Researcher: An exposed leucine near the end of a helix stands out at this site, with more leucines beside it and charged residues around the rim. It belongs to a bacterial F420-non-reducing hydrogenase iron-sulfur subunit D domain-containing protein, and all changes are made to a two-helix, 69-residue minibinder.

Target: MARVNLLGICCSWSPFACYNAAGMARMELPSNFDLIRVMCIGRINQALILRAFEYGADGVILLECQDEDCRYGPGPEVGHNNVQRVRKLLHLLGIGQKRLVEKNFAANEREELVAALWEFARDMEAMGTNPAKPSQEREGP

Starting binder: DDEEEELMLRRAIQGFGILDYFLRRLLQEAAEDDDDDAEYLEEVLEIMRRIQRRYMRRLREYRRRRRRQ

Predicted structure:
């Protein structure tokens, strides 16, 4: 059975603090999970999410700030609207809307973050590999 | 199985024609209005077309494999 590849895109403030706290507490995280940091999900080019699936991610989880923690406005509302545009594209491309997950965390919610990552991993494993993944052709003779 | 995957690929490829048409119209409108969305839409089109080529390639591979059996 092929392992799924999981990507987290994480705002640099409250959600990254949770992620660091989980690591410092030696909490176990899914082994097939990679994380990238961004200043704020509401300010990135949302094609980045689509490119992640093109490059081989089977699931993407967005780890977002809560409103009162967001330093960069436009905050979670603008970020959510942009995510919904991407979800429509994922549906139309045959990847599926459920491969993109949003979660918000306050800085003191490390247990909640870890639980969300494991739930995400289980859900993506149940879905299997994303159909848009790069070809698994032979690398040659 | 192979038949189920082939059907999924055909349906996705059929949808790409409609999506490509729609996105090109949106891109043209955004470019004419100097809308900030033009860069985003251009990038989406490029990614979509690469995914379409992958689905076409996978479909040809399944058909070739089926003939060898």
């Amino acid at each position: 059975m092929a392992r799924v590849n999981l990507l987290g895109i994480c705002c640099s403030w409250s959600p990254f603090a949770c992620y660091n706290a989980a690591g410092m507490a030696r909490m176990e995280l899914p082994s097939n999970f990679d994380l990238i940091r961004v200043m704020c999900i509401g300010r990135i080019n949302q094609a980045l999410i689509l490119r992640a699936f093109e490059y081989g991610a089977d699931g993407v989880i967005l780890l977002e700030c809560q409103d009162e923690d967001c330093r960069y406005g436009p905050g979670p509302e603008v970020g959510h609207n942009n995510v919904q545009r991407v979800r429509k594209l994922l549906h139309l491309l045959g990847i599926g809307q459920k491969r993109l997950v949003e979660k918000n965390f306050a800085a003191n919610e490390r247990e909640e973050l870890v639980a969300a990552l494991w739930e995400f991993a289980r859900d993506m494993e149940a879905m299997g590999t994303n159909p848009a993944k790069p070809s698994q052709e032979r690398e040659g003779p | 199985d192979d038949e189920e995957e082939e059907l999924m690929l055909r349906r996705a490829i059929q949808g790409f024609g409609i999506l490509d048409y729609f996105l090109r119209r949106l891109l043209q409108e955004a470019a004419e209005d100097d809308d900030d969305d033009a860069e985003y839409l251009e990038e989406v089109l490029e990614i979509m077309r690469r995914i379409q080529r992958r689905y076409m390639r996978r479909l040809r591979e399944y058909r070739r494999r089926r003939r060898r059996q």

Modeller: Every structure and binding outcome here is computed, not measured. Each step is built on and compared with the best design so far.

Researcher: Would leucine 7 to arginine, with tyrosine 40 to aspartate, disrupt binding?

Modeller: No, predicted binding improves, and both changes carry forward. Position 7 makes no lasting contact. Tyr40 rested against the target's Gln46 and Ala47, whereas Asp40 hydrogen-bonds to their backbone. They begin a helix, where free amide groups plausibly welcome a carboxylate, though the changes aren't separated.

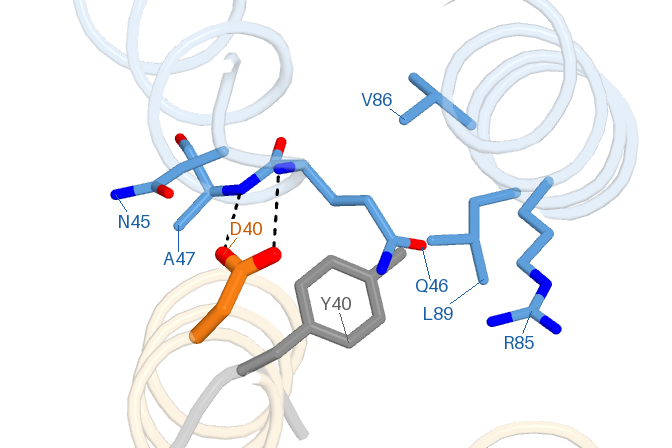
Tyrosine 40 to aspartate near target Asn45, Gln46 and Ala47, with the old side chain gray, the new one orange and target residues blue. In every panel, a dashed line is a polar contact in that particular model; the description keeps to bonds found in a majority of the models.

Researcher: Is glutamate 43 to asparagine, with arginine 58 to glutamate, an improvement?

Modeller: No, a predicted regression. Asn43 loses the salt bridge to the target's Arg51. Glu58 gains one with the target's Arg138, but gives up hydrogen bonds to the backbone of nearby Pro131 and Lys133. Either loss could matter.

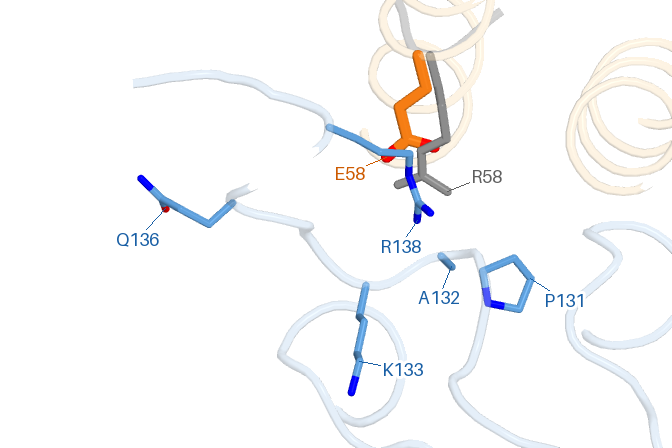
Arginine 58 to glutamate beside target Pro131, Lys133 and Arg138.

Researcher: Should leucine 23 to tyrosine, with alanine 31 to arginine, count as a gain?

Modeller: Yes, modelled binding rises, and both stay. Leu23 only grazed the target's Leu89. Tyr23 packs against it and hydrogen-bonds to the target's Gln46, suiting a spot where greasy and polar surfaces meet. Arg31 makes no stable contact, so tyrosine is the likelier contributor.

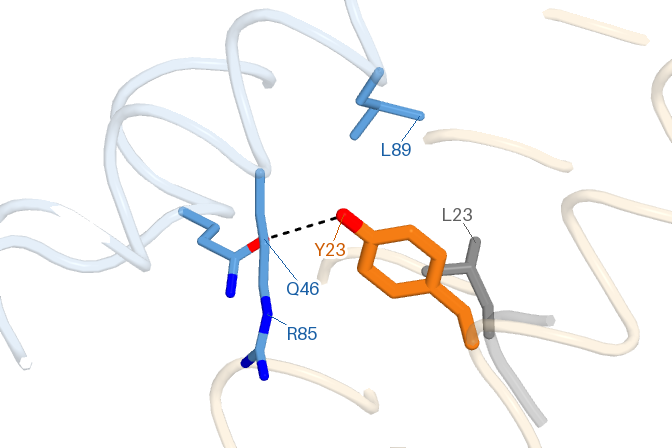
Leucine 23 to tyrosine beside target Gln46, Arg85 and Leu89.

Researcher: Does isoleucine 51 to tryptophan improve binding, or is it a liability?

Modeller: It improves predicted binding and joins the best design so far. Ile51 touched the target's Leu93 and Ala132. Tryptophan keeps those and reaches the target's Leu50, Phe53, Glu54 and Ile95, apparently filling a largely hydrophobic hollow.

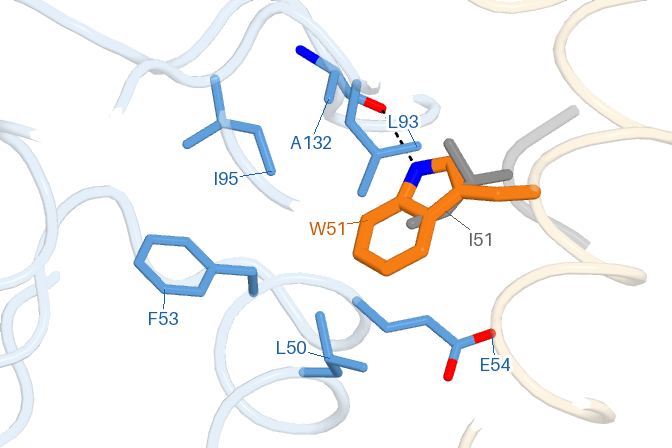
Isoleucine 51 to tryptophan among target Leu50, Phe53, Glu54, Leu93, Ile95 and Ala132.

Researcher: Judge methionine 8 to leucine, with glutamate 61 to isoleucine: does binding drop?

Modeller: Yes, predicted binding drops. Met8 lay against the target's Gly94 and Pro131, which the shorter, branched leucine seems unable to reach. Position 61 stays off the target either way.

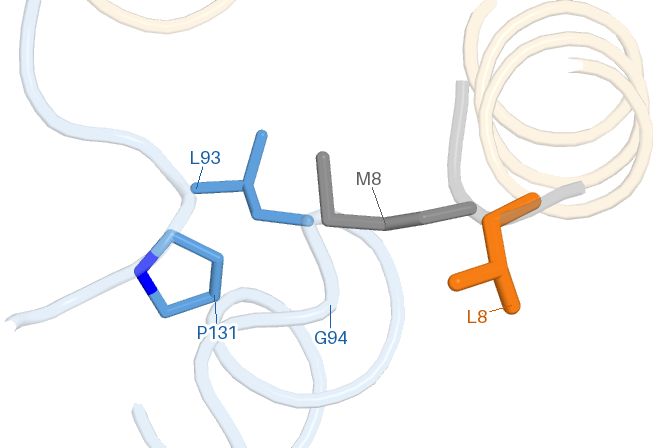
Methionine 8 to leucine near target Gly94 and Pro131.

Researcher: What happens with leucine 41 to tyrosine?

Modeller: Predicted binding stays about level, so the change isn't kept. Leu41 brushed the target's Gln46, while tyrosine hydrogen-bonds to the target's Arg85. Such a bond at the rim may do little more than replace one with water.

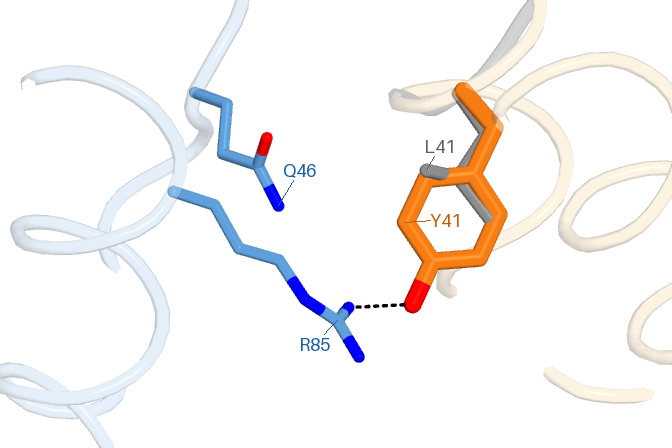
Leucine 41 to tyrosine near target Gln46 and Arg85.

Researcher: Would leucine 9 to phenylalanine, with arginine 58 to lysine, disrupt binding?

Modeller: Yes, modelled binding weakens. Position 9 has no lasting contact. Lys58 keeps the charge but loses arginine's hydrogen bonds to the backbone of target Pro131 and Ala132, suggesting that the branched guanidinium group matters more than charge alone.

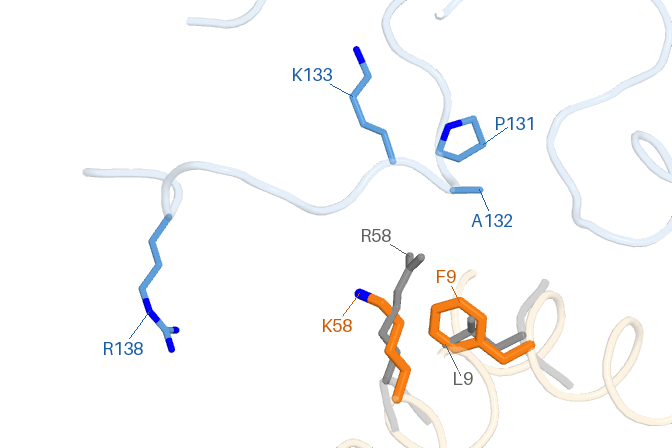
Arginine 58 to lysine, made with leucine 9 to phenylalanine, near target Pro131, Ala132 and Arg138.

Researcher: Is leucine 26 to isoleucine, with methionine 48 to aspartate, an improvement?

Modeller: No, a large predicted regression, with no reliable bound arrangement. Leu26 leaned on the target's Arg85, and Met48 on its Leu89 and Leu93. Burying a carboxylate against leucines is the likelier problem, though neither change appears alone.

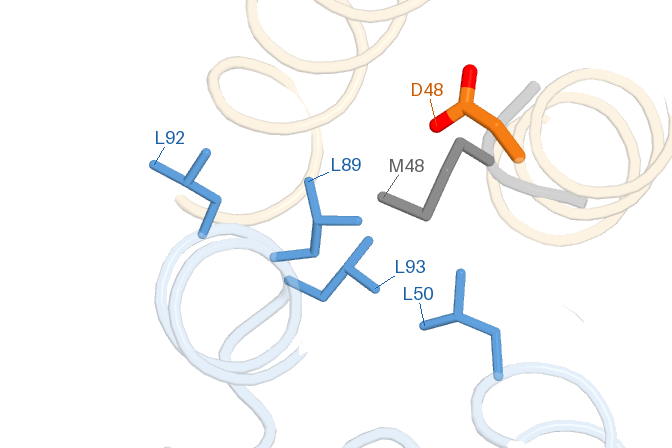
Methionine 48 to aspartate near target Leu50, Leu89, Leu92 and Leu93.

Researcher: Is aspartate 40 to arginine, with arginine 54 to threonine, a gain?

Modeller: No, predicted binding falls sharply. Arg40 abandons the backbone of target Gln46 and Ala47, bonding instead to that of target Arg43, close to its like charge. Thr54 touches the target's Pro134 but loses the salt bridge to its Glu54. Both changes may cost something.

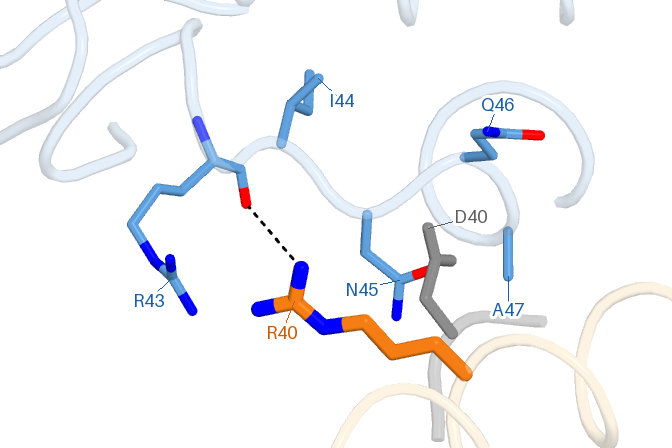
Aspartate 40 to arginine near target Arg43, Asn45, Gln46 and Ala47.

Researcher: Does tyrosine 23 to threonine, with aspartate 40 to serine, help or hurt?

Modeller: It's a severe predicted liability. Thr23 reaches neither Gln46 nor Leu89 on the target. Ser40 hydrogen-bonds to the target's Asn45 but no longer holds the helix backbone beside it. The blame can't be divided.

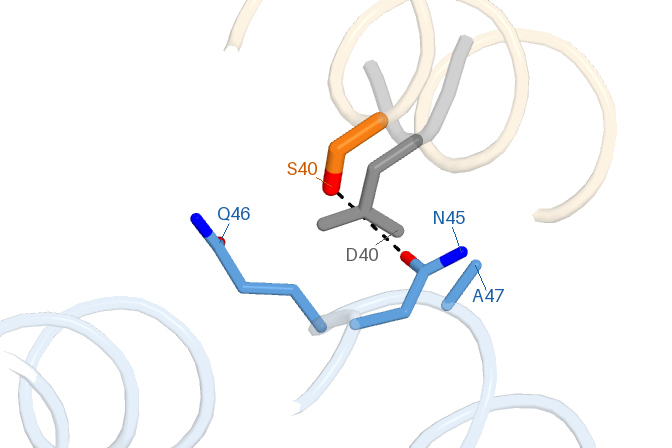
Aspartate 40 to serine beside target Asn45, Gln46 and Ala47.

Researcher: Judge alanine 12 to histidine, with isoleucine 47 to asparagine: does binding drop?

Modeller: Yes, steeply in the prediction, which finds no dependable placement for the binder. Ala12 skimmed the target's Leu92 and Leu93, while Ile47 packed against its Ala47, Leu50 and Arg51. Histidine may crowd the interface, and asparagine probably removes needed hydrophobic cover.

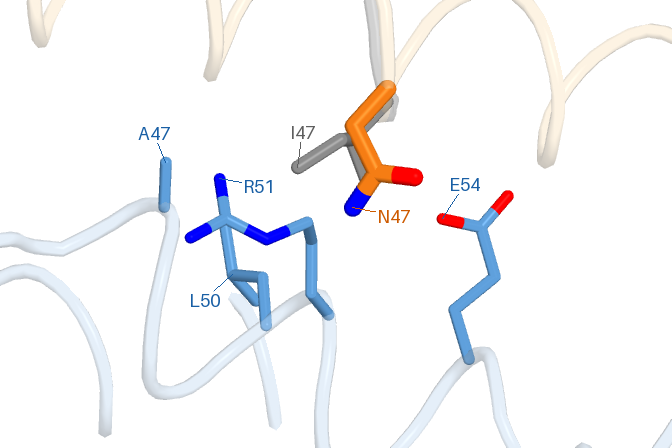
Isoleucine 47 to asparagine, laid onto the earlier design's pose, near target Ala47, Leu50, Arg51 and Glu54.

Researcher: What about leucine 41 to isoleucine, with arginine 54 to glutamine?

Modeller: Predicted binding hardly moves, and neither is kept. Ile41 loses a faint contact. Gln54 gives up the salt bridge to the target's Glu54 and just grazes its Ala132. That bridge looks dispensable, which points toward position 40 in the earlier arginine and threonine pair.

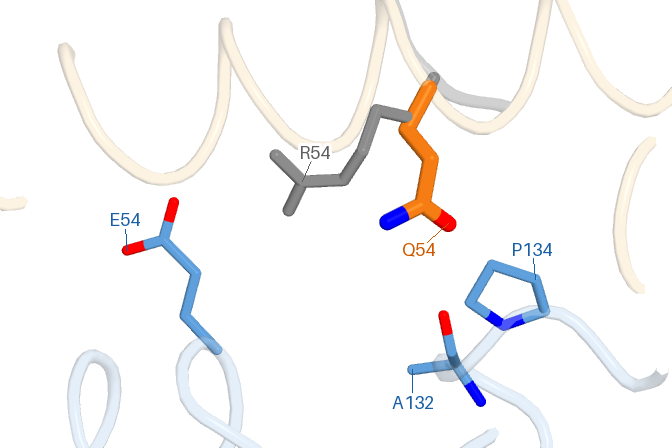
Arginine 54 to glutamine near target Glu54, Ala132 and Pro134.

Researcher: Would phenylalanine 16 to leucine disrupt binding?

Modeller: Yes, predicted binding declines. Both side chains touch the target's Leu92 and Leu93, but with leucine, the binder's Met48 loses target Leu93 and its Met8 loses target Pro131. The larger ring may support the surrounding packing.

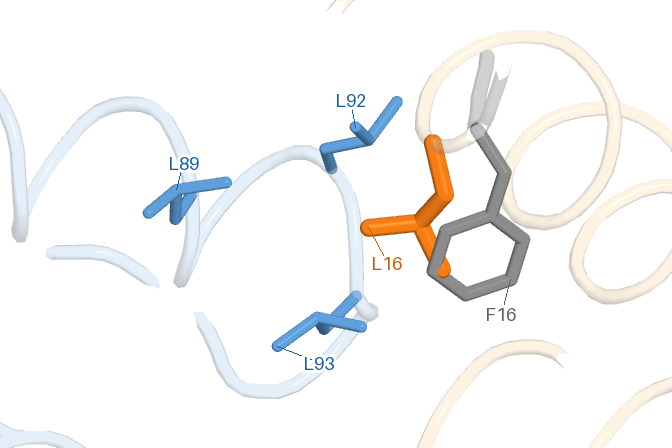
Phenylalanine 16 to leucine beside target Leu89, Leu92 and Leu93.

Researcher: Is glutamine 14 to valine, with arginine 58 to tyrosine, an improvement?

Modeller: No, a large predicted regression. Position 14 stays out of contact. Tyr58 only brushes the target's Pro134, and arginine's backbone hydrogen bonds vanish. Binder Met8 and Leu26 lose contacts too, so the disturbance seems to spread.

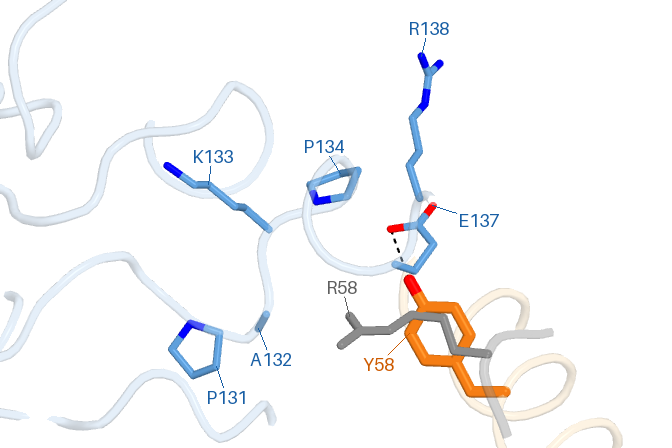
Arginine 58 to tyrosine near target Pro131, Ala132 and Pro134.

Researcher: Should phenylalanine 16 to arginine, with aspartate 37 to glutamate, count as a gain?

Modeller: No, modelled binding is far weaker. Glu37 makes a new salt bridge with the target's Arg85, but Arg16 leaves its Leu92 and Leu93 altogether. The bridge apparently cannot repay the lost hydrophobic packing.

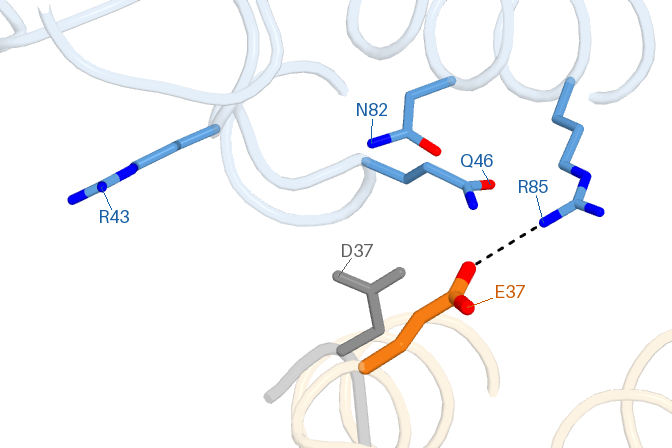
Aspartate 37 to glutamate near target Arg43, Asn82 and Arg85.

Researcher: Does arginine 57 to aspartate, with arginine 58 to isoleucine, improve binding, or is it a liability?

Modeller: It's a predicted liability. Position 57 makes no stable contact, and isoleucine's side chain cannot hydrogen-bond to the target loop. Removing the positive charge near the target's Arg138 doesn't appear to compensate.

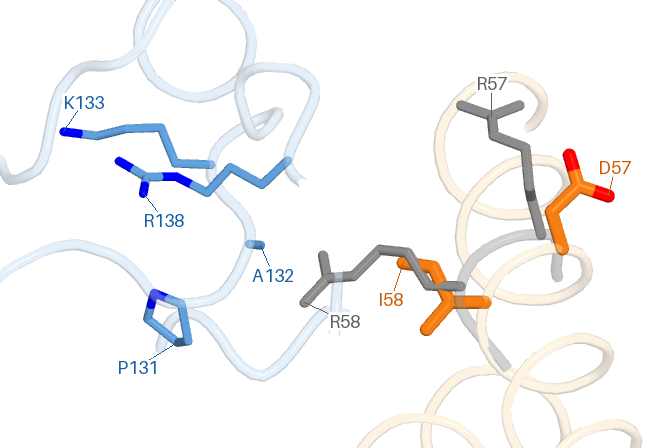
Arginine 58 to isoleucine and arginine 57 to aspartate near target Pro131, Ala132 and Arg138.

Researcher: Judge glutamate 43 to glutamine: does binding drop?

Modeller: No, predicted binding holds steady, and glutamate stays. Glutamine still packs against the target's Ala47 and replaces the salt bridge to its Arg51 with a hydrogen bond. Reach may matter more than charge here, since the shorter asparagine scarcely touched either.

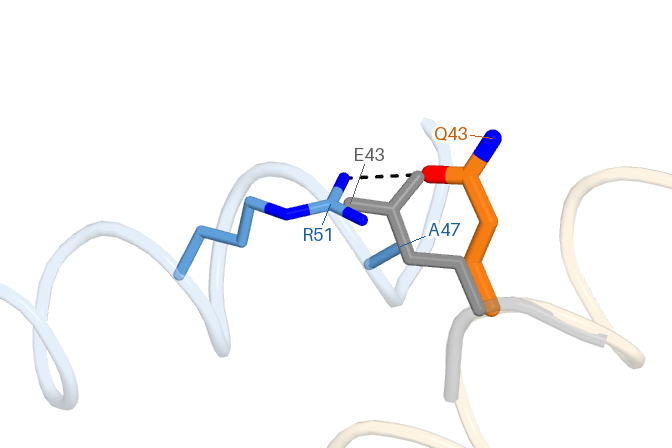
Glutamate 43 to glutamine beside target Ala47 and Arg51.

Researcher: What happens with methionine 8 to tryptophan and tryptophan 51 to arginine?

Modeller: Predicted binding decreases greatly, and the binder shifts. Trp8 contacts the target's His91 and Leu92 instead of its Gly94 and Pro131. Arg51 packs against and hydrogen-bonds to the target's Leu93 but leaves the rest of the hollow, a plausible cause alongside the added bulk at position 8.

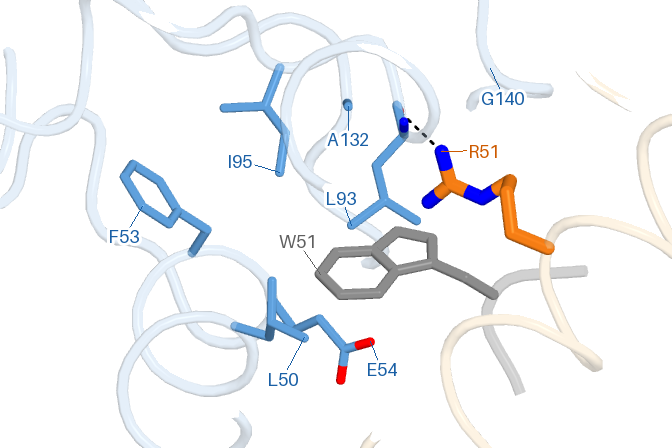
Tryptophan 51 to arginine near target Leu50, Phe53, Leu93 and Ile95.

Researcher: Which design is best overall?

Modeller: The one from step four, carrying Arg7, Tyr23, Arg31, Asp40 and Trp51. It is predicted to bind far better than the start, with a confidently modelled interface.

Final binder: DDEEEERMLRRAIQGFGILDYFYRRLLQEAREDDDDDAEDLEEVLEIMRRWQRRYMRRLREYRRRRRRQ

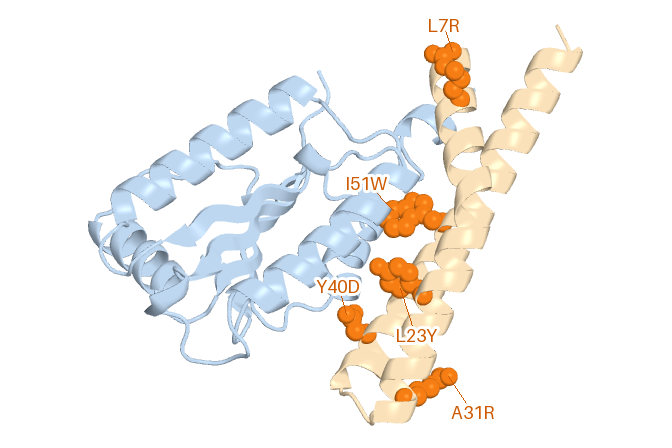
The final complex, with the target pale blue, the binder pale orange and side chains that differ from the start as orange spheres.

Researcher: What does this target want from a binder?

Modeller: The predictions favor hydrophobic cover over its Leu50, Leu89, Leu92 and Leu93, supplied by binder Phe16, Leu19, Val44, Ile47 and Met48, with Trp51 filling the adjoining hollow. Single changes support the large aromatics at 16 and 51, while most other evidence comes from pairs.

Around that core, they favor binder Asp40 at the start of the target helix, Tyr23 spanning polar and greasy surfaces, and flexible Met8 and hydrogen-bonding Arg58 against the target's Pro131 loop. Binder positions 41, 43 and 54 tolerate some substitutions. The predictions argue against putting charged or polar side chains in the core, and against trading packing or backbone hydrogen bonds for salt bridges at the rim.